Variants of a minibinder against an HTH asnC-type domain-containing protein

The target is a bacterial HTH asnC-type domain-containing protein.

Target sequence: MKLDEKDLMLLDLLQQDANISNKEIADRVNLSMTPVYERIKKLMATSVLKQKVFLLDRRKLDLNLMVLVSISMEKHSNESALLFMEEIQKFPEVVECFHVTGAFDYQIKVMVRDVDHYHEFNFNKLATIKGIRHMESYFVMKEIVNTTRLPIFL

Starting binder sequence: ESEEERYLRQRAIFLLEDVRRYKGTNPEIAESVVRMLKKLYAKYAGRYPAFRRVAEEAFRVLAQ

A model of the two together, with the target as the first chain:
């Protein structure tokens, strides 16, 4: 399926406000409401539009600290990787985990209340994963850009 | 040292690294580690000499 310029414009509007009306979309992209409806239906049927969720303000939930953790493993076997991936998924504090190139094997993002909570999580949960050789914790001081908005190139 | 002691020591080393890394620039982070290690010290230091040594190193590094 090819996405044309109007499809891309619709997607950009929807990813910024999923409650935008078909009428508002039509006005903005110079279409009538029927083709807007049909395009949205197609984008949902093909899973380009996946689902609607609310984004939460973490600070109002007392999740005041974001920590990025670089992790290297003692061994680079398939067995070691599967163990790590299985264990890391058990921790709701971990909101992102990526297998990366470079000096470290994984990059994770952790959401906690404060520094004490992070070190409790580290010792009691994260560090219990067998095979971790080294960890570097980076405490996020400011979120300059942190967005779910994908770039739409027209 | 037993496997259990080696494992506990390794987990404490990960915490000690935050003391070393942040003592100079973000001392509140290093202080958090030492607060936690003091609690764990009471529980584990008598039975686990390798853990005790890592915790005492963290105390020493922060005190410098």
């Amino acid at each position: 399926m090819k996405l044309d310029e109007k499809d891309l414009m619709l997607l950009d509007l929807l990813q910024q406000d999923a409650n935008i009306s078909n009428k508002e979309i039509a006005d903005r992209v110079n279409l009538s409401m029927t083709p807007v409806y049909e395009r949205i239906k197609k984008l949902m049927a093909t899973s380009v539009l996946k689902q609607k969720v609310f984004l939460l303000d973490r600070r109002k939930l007392d999740l005041n600290l974001m920590v990025l953790v670089s992790i290297s493993m003692e061994k680079h076997s398939n067995e070691s990787a599967l163990l790590f991936m299985e264990e890391i998924q058990k921790f709701p504090e971990v909101v992102e985990c990526f297998h990366v190139t470079g000096a470290f094997d994984y990059q994770i993002k952790v959401m906690v209340r404060d520094v004490d909570h992070y070190h409790e999580f580290n010792f009691n949960k994260l560090a219990t994963i067998k095979g971790i050789r080294h960890m570097e914790s980076y405490f996020v001081m400011k979120e300059i850009v942190n967005t779910t908005r994908l770039p739409i190139f027209l | 040292e037993s496997e259990e002691e080696r494992y506990l020591r390794q987990r404490a080393i990960f915490l000690l690294e935050d003391v070393r890394r942040y003592k100079g620039t973000n001392p509140e982070i290093a202080e958090s580690v030492v607060r936690m290690l003091k609690k764990l010290y009471a529980k584990y230091a008598g039975r686990y000499p390798a853990f005790r040594r890592v915790a005492e190193e963290a105390f020493r590094v922060l005190a410098q």

All structures and binding effects here are computed by a model, not measured.

1. The first variant changes the binder's D to H at position 18 and S to Y at position 32. D18, in helix 1, hydrogen-bonds to target H119; S32, in helix 2, bonds to target D116, H119 and the V115 backbone. What is the expected effect on binding? Result: Likely greatly impaired relative to the start, which remains the current lead. The model cannot place the variant reliably. Two rings may crowd a site suited to small polar groups, though their effects cannot be separated.

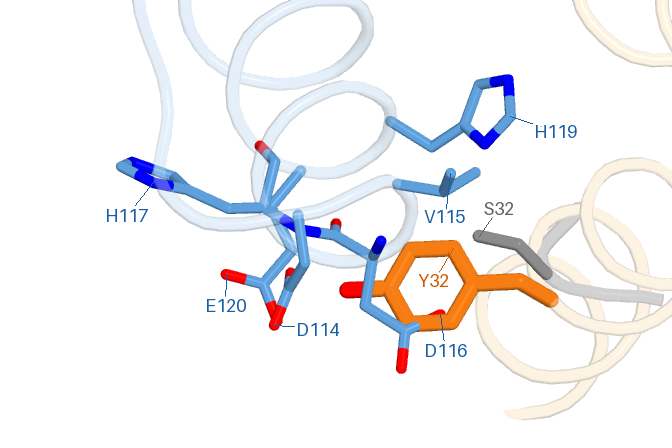
S32Y overlaid on the earlier pose near target V115, D116 and H119, with the old side chain gray, the new one orange and target residues blue. In every panel, a dashed line is a polar contact in that particular model; the discussion ignores those that don't recur across predictions.

2. Does S to N at position 32 alone, replacing the hydroxyl that sits among target V115, D116 and H119, gain or lose affinity? Result: It loses a great deal of predicted affinity. The binder adopts a different pose, where N32 only grazes target M141. Asparagine can also form hydrogen bonds, so this site probably depends on serine's small size and geometry.

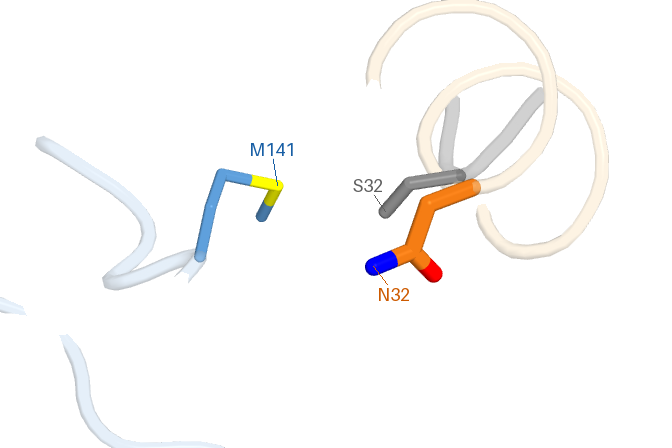
S32N near target M141, with the old binder overlaid on the new pose.

3. Binder A12, in helix 1, brushes target F123, and binder L40, in helix 2, rests against the same residue. Is A to D at position 12 with L to D at position 40 harmful or helpful? Result: Very harmful, the prediction suggests. No dependable complex emerges. A likely reason is the cost of burying negative charges beside a nonpolar ring.

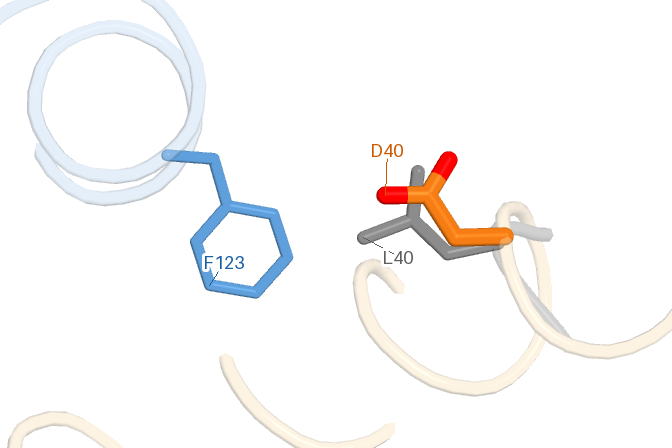
L40D beside target F123.

4. Next come Y to F at position 7 and N to H at position 26. Y7, in helix 1, lies against target T128 and K130 and hydrogen-bonds to the T128 backbone; N26, in a loop, skims target M141. Is this a worse binder than the current lead? Result: No, it is predicted to bind better, and both mutations carry forward. F7 keeps both neighbours without the hydrogen bond, and H26 still skims target M141. The hydroxyl seems dispensable, but the contacts do not explain the gain or assign it to either mutation.

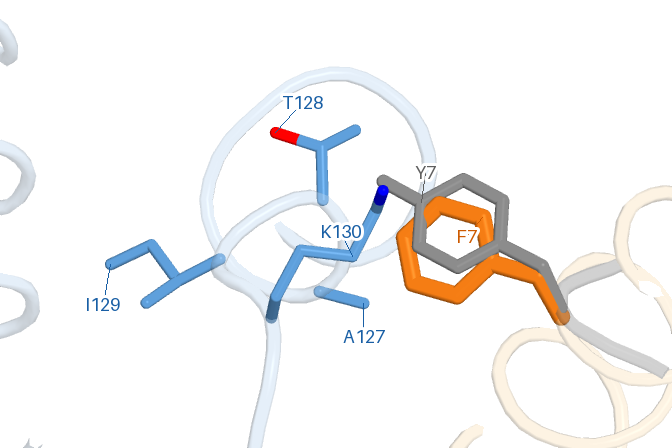
Y7F with target A127, T128, I129 and K130.

5. Judge R to K at position 21, where the helix 1 arginine leans on target E136: does binding drop? Result: Yes, predicted binding drops sharply. K21 keeps the positive charge but has no lasting contact with the target. Charge alone appears insufficient in this design, although one lost contact hardly explains so large a fall.

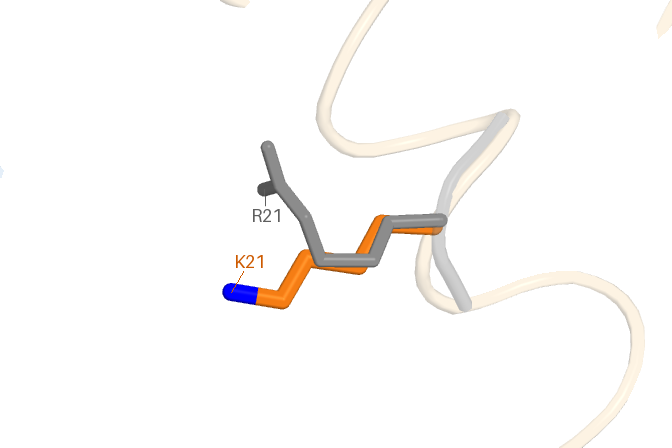
R21K, with the old binder overlaid on the new pose and no target residue close enough to draw.

6. This variant pairs R to L at position 11 with R to H at position 21. R11, in helix 1, lies against target F123 and A127 and hydrogen-bonds to the F123 backbone, while R21 meets target E136. Is it worth pursuing for binding? Result: No, it is expected to bind far worse. Its placement is uncertain. Leucine's side chain cannot supply arginine's hydrogen bond, which may matter, but H21 could also contribute.

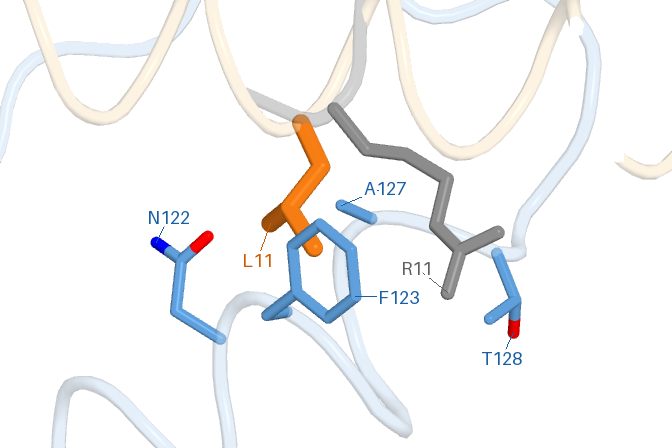
R11L overlaid on the earlier pose near target N122, F123, A127 and T128.

7. Binder A42 sits in helix 2 and makes no consistent target contact. What binding outcome is expected from A to P at position 42? Result: Likely improved relative to the current lead, which this variant replaces. P42 also stays off the target, but binder Y44 now meets target F123. Proline lacks the backbone NH that a regular helix needs, so it may bend helix 2 and bring Y44 into reach.

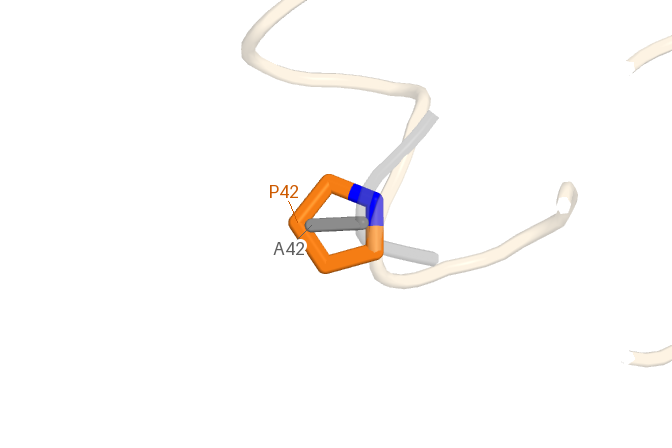
A42P, with no target residue close enough to draw.

8. Does H to I at position 26, the loop residue in light contact with target M141, gain or lose affinity? Result: It loses heavily in modelled affinity, and no trustworthy pose is found. So slight a contact does not explain this. Since asparagine and histidine both serve here, the loop may need a polar residue, or a shape that branched isoleucine resists.

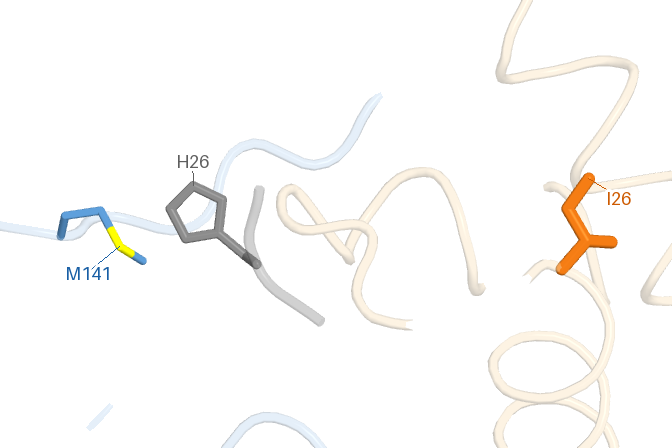
H26I overlaid on the earlier pose near target M141.

9. Now take R to Q at position 11 and M to Q at position 36. R11 holds the target's F123 backbone and touches its A127, while M36, in helix 2, rests on target E120 and F123. Is the pair harmful or helpful? Result: Strongly harmful, by prediction. The model settles on no clear binding arrangement. Glutamine is shorter than arginine and more polar than methionine, so both helices may lose their fit around target F123.

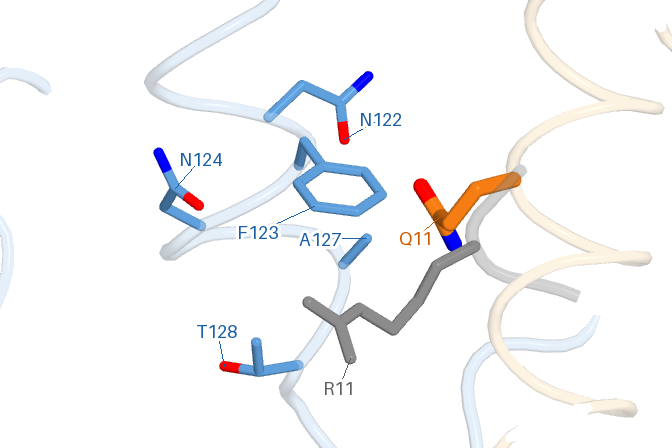
R11Q with target N122, F123, N124, A127 and T128.

10. Is the binder worse after M to W at position 36 alone, which replaces the flexible chain against target E120 and F123? Result: Yes, its computed binding is far worse. W36 keeps those neighbours and adds target H119, and binder H26 settles against target M141. However, binder L15 loses contact with H119, D18 loses its hydrogen bond to it, and F7 leaves target K130. The bulky ring probably makes room for itself at the expense of helix 1.

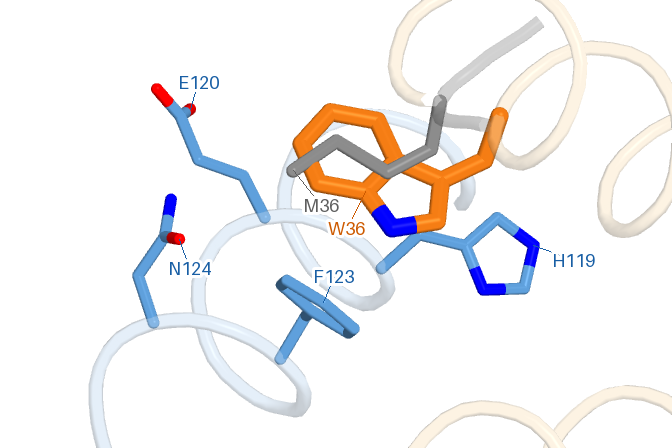
M36W with target H119, E120, F123 and N124.

11. Binder F14, in helix 1, spans target A127, I132, R133, H134 and M135, while D18 bonds to target H119 and touches F139. Judge F to M at position 14 with D to S at position 18: does binding drop? Result: Yes, it drops steeply in the prediction, leaving no reliable pose. Methionine lacks the broad aromatic face and serine lacks aspartate's charge and reach; either loss could be responsible.

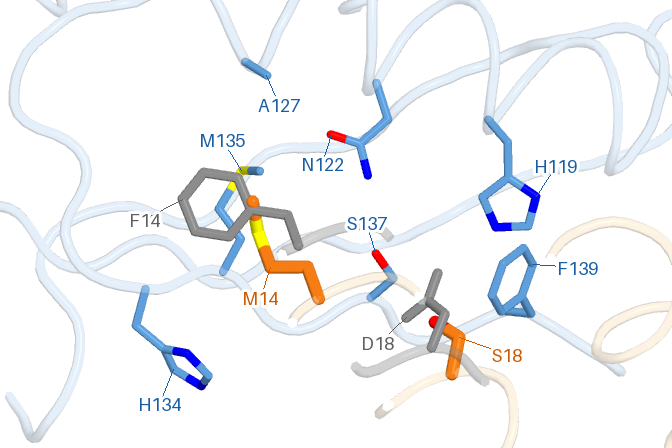
F14M and D18S with target H119, A127, H134, M135 and F139.

12. F7 lies along target T128 and K130, and R11 contacts target A127 and bonds to the F123 backbone. Is F to Y at position 7 with R to M at position 11 worth pursuing? Result: No, it is predicted to bind much worse. M11 still touches target F123 and A127, but the backbone bond passes to Y7, now against target A127 and T128. Binder E3 gains a salt bridge to target K130, and D18 slips off target F139. Since the start accommodates tyrosine, losing arginine is the likelier cause, though it is not tested alone.

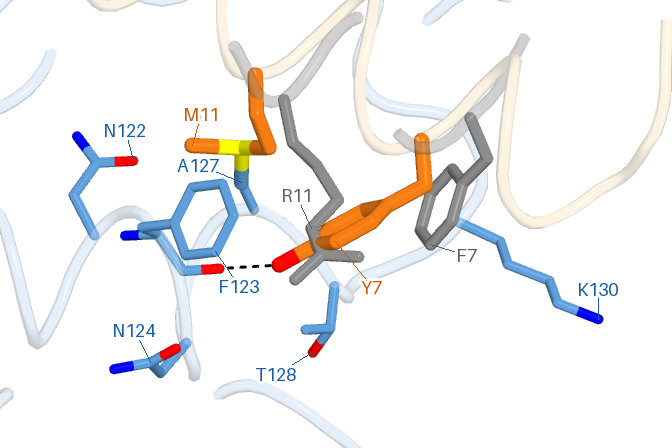
R11M and F7Y with target F123, A127, T128 and K130.

13. In helix 1, E17 has no regular target partner, whereas D18 engages target H119 and F139. What is expected from E to Q at position 17 with D to K at position 18? Result: Binding is likely severely impaired relative to the current lead. The complex is too uncertain to read contacts from. A long, positive lysine probably suits target H119 poorly, and the pair also removes two negative charges.

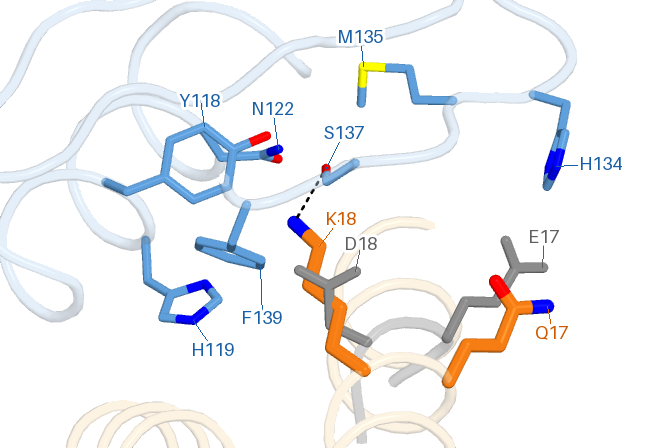
D18K and E17Q with target Y118, H119, H134, S137 and F139.

14. This variant has F to W at position 7 and Y to D at position 22. F7 touches target T128 and K130; Y22, in helix 1, rests on target F139 and hydrogen-bonds to the target's S137 backbone. Does it gain or lose affinity? Result: It loses much of its predicted affinity and cannot be positioned with confidence. Aspartate probably cannot replace tyrosine's ring and distant hydroxyl, and tryptophan's bulk may add to the problem.

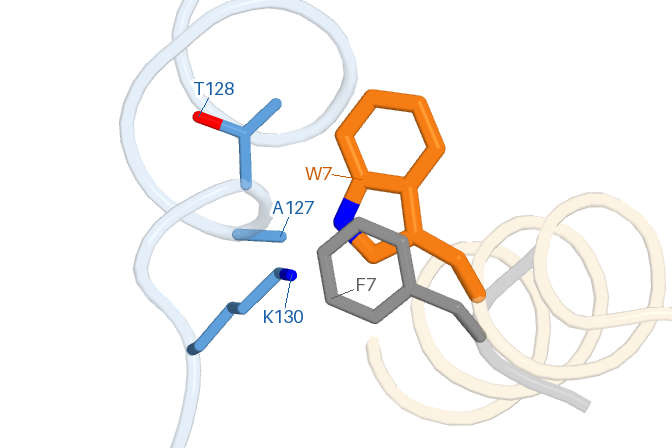
F7W with target A127, T128 and K130.

15. In the current lead, R21 forms a salt bridge with target E136 and lies against target Y138. Is the charge reversal R to E at position 21 harmful or helpful? Result: Neither, apparently; predicted binding is about the same, and R21 stays. E21 makes no persistent target contact, so the salt bridge seems dispensable. Lysine also loses contact here, in an earlier lead, and the contacts do not explain why it fares so much worse.

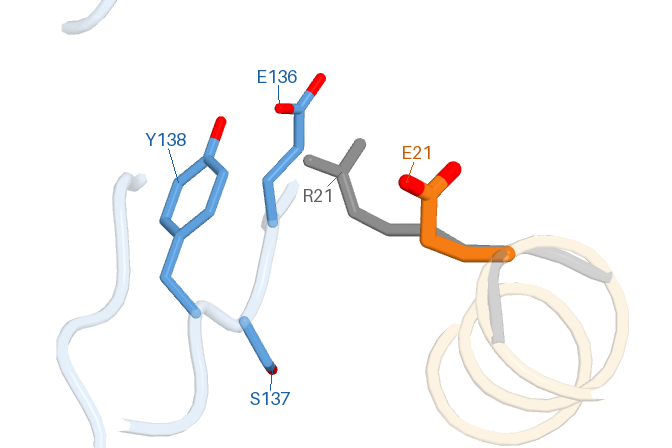
R21E with target E136, S137 and Y138.

16. E1, at the binder's tip, has no stable target contact, and V33, in helix 2, sits against target H119. Is the binder worse after E to M at position 1 and V to A at position 33? Result: No, it is modelled to bind better and becomes the current lead. M1 stays free, while A33 keeps touching H119 and adds a hydrogen bond to it through its own backbone. Binder Q10 loses a bond to the target's I132 backbone, and F14 loses target R133. The smaller alanine may let helix 2 sit closer, though neither mutation is isolated.

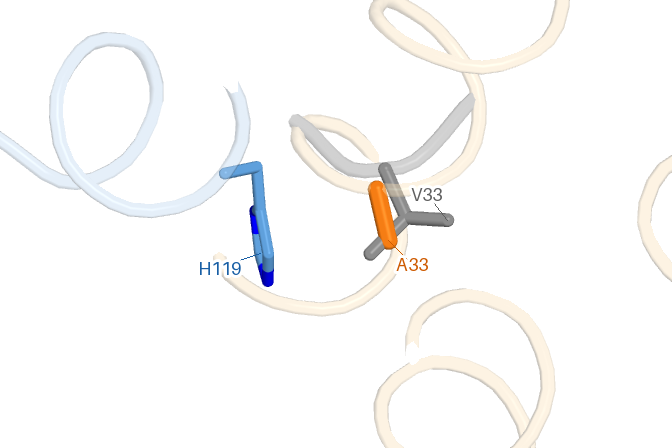
V33A beside target H119.

17. R11 bonds to the target's F123 backbone, and F14 covers target A127, I132, H134 and M135. Judge R to F at position 11 with F to I at position 14: does binding drop? Result: Yes, computed binding drops a long way, with no convincing pose. Hydrophobicity alone is probably not enough: F11 has no side-chain hydrogen-bond donor, and I14 offers no flat ring.

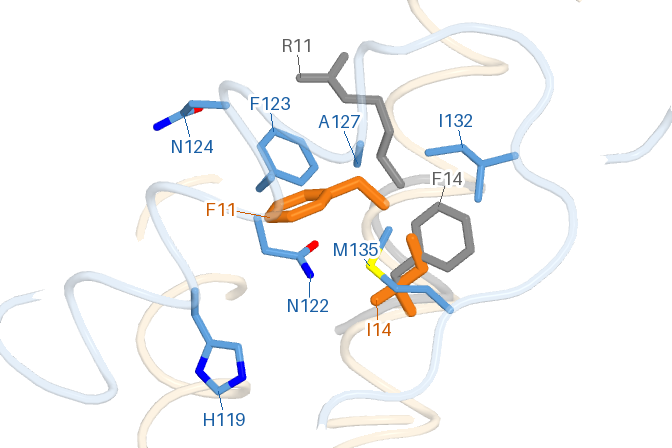
F14I and R11F overlaid on the earlier pose near target F123, A127, I132 and M135.

18. In helix 2, A33 nestles against target H119 and Y44 touches target F123. Is A to E at position 33 with Y to F at position 44 worth pursuing? Result: No, it is expected to bind far worse. The model finds no secure placement. F44 keeps the ring, so a long, charged glutamate in alanine's space is the more plausible cause, though the lost hydroxyl may count too.

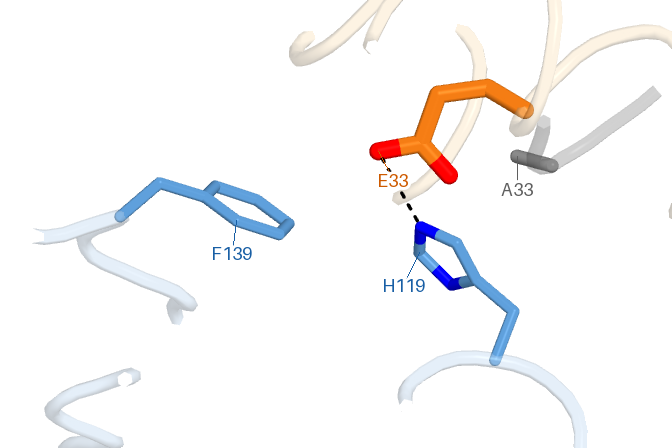
A33E with target H119 and F139.

19. What binding outcome is expected from F to L at position 7, replacing the ring against target T128 and K130? Result: Likely comparable to the current lead, so F7 stays. L7 only brushes K130, but binder Q10 regains its bond to the target's I132 backbone, R11 reaches target T128, and F51 meets target F123. These gains may offset the lost packing.

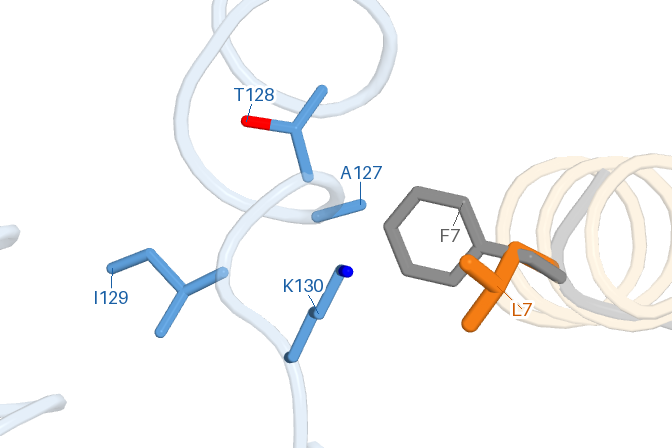
F7L with target A127, T128, I129 and K130.

The best design overall is variant 16, which is predicted to bind far better than the start and has a confidently modelled interface. It carries E to M at position 1, Y to F at position 7, N to H at position 26, V to A at position 33 and A to P at position 42.

Final binder sequence: MSEEERFLRQRAIFLLEDVRRYKGTHPEIAESAVRMLKKLYPKYAGRYPAFRRVAEEAFRVLAQ

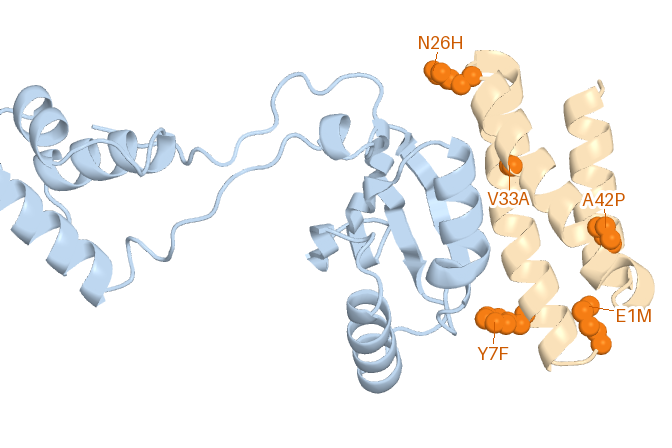
The final complex, with the target pale blue, the binder pale orange and side chains that differ from the start as orange spheres.

Against this target, the predictions favor compact side chains around target H119: aspartate at binder position 18, serine at 32 and alanine at 33. Around target F123 they favor nonpolar packing from binder L8, L15, M36, L40 and Y44, with P42 apparently helping indirectly and R11 bonding to the target backbone. They also favor aromatic rings along the target's strand, with F14 near target M135 and Y22 near target F139. In the final model, binder R35 and K39 add salt bridges to target D116 and E120, though no variant tests them.

Binder position 7 accepts phenylalanine or leucine, and position 21 arginine or glutamate. The predictions argue against lysine at 21, isoleucine at 26, asparagine at 32 and tryptophan at 36. Less certainly, because the evidence comes from paired mutations, they also argue against placing acids beside target F123, crowding target H119 with long charged side chains, or replacing binder R11, F14, D18 or Y22.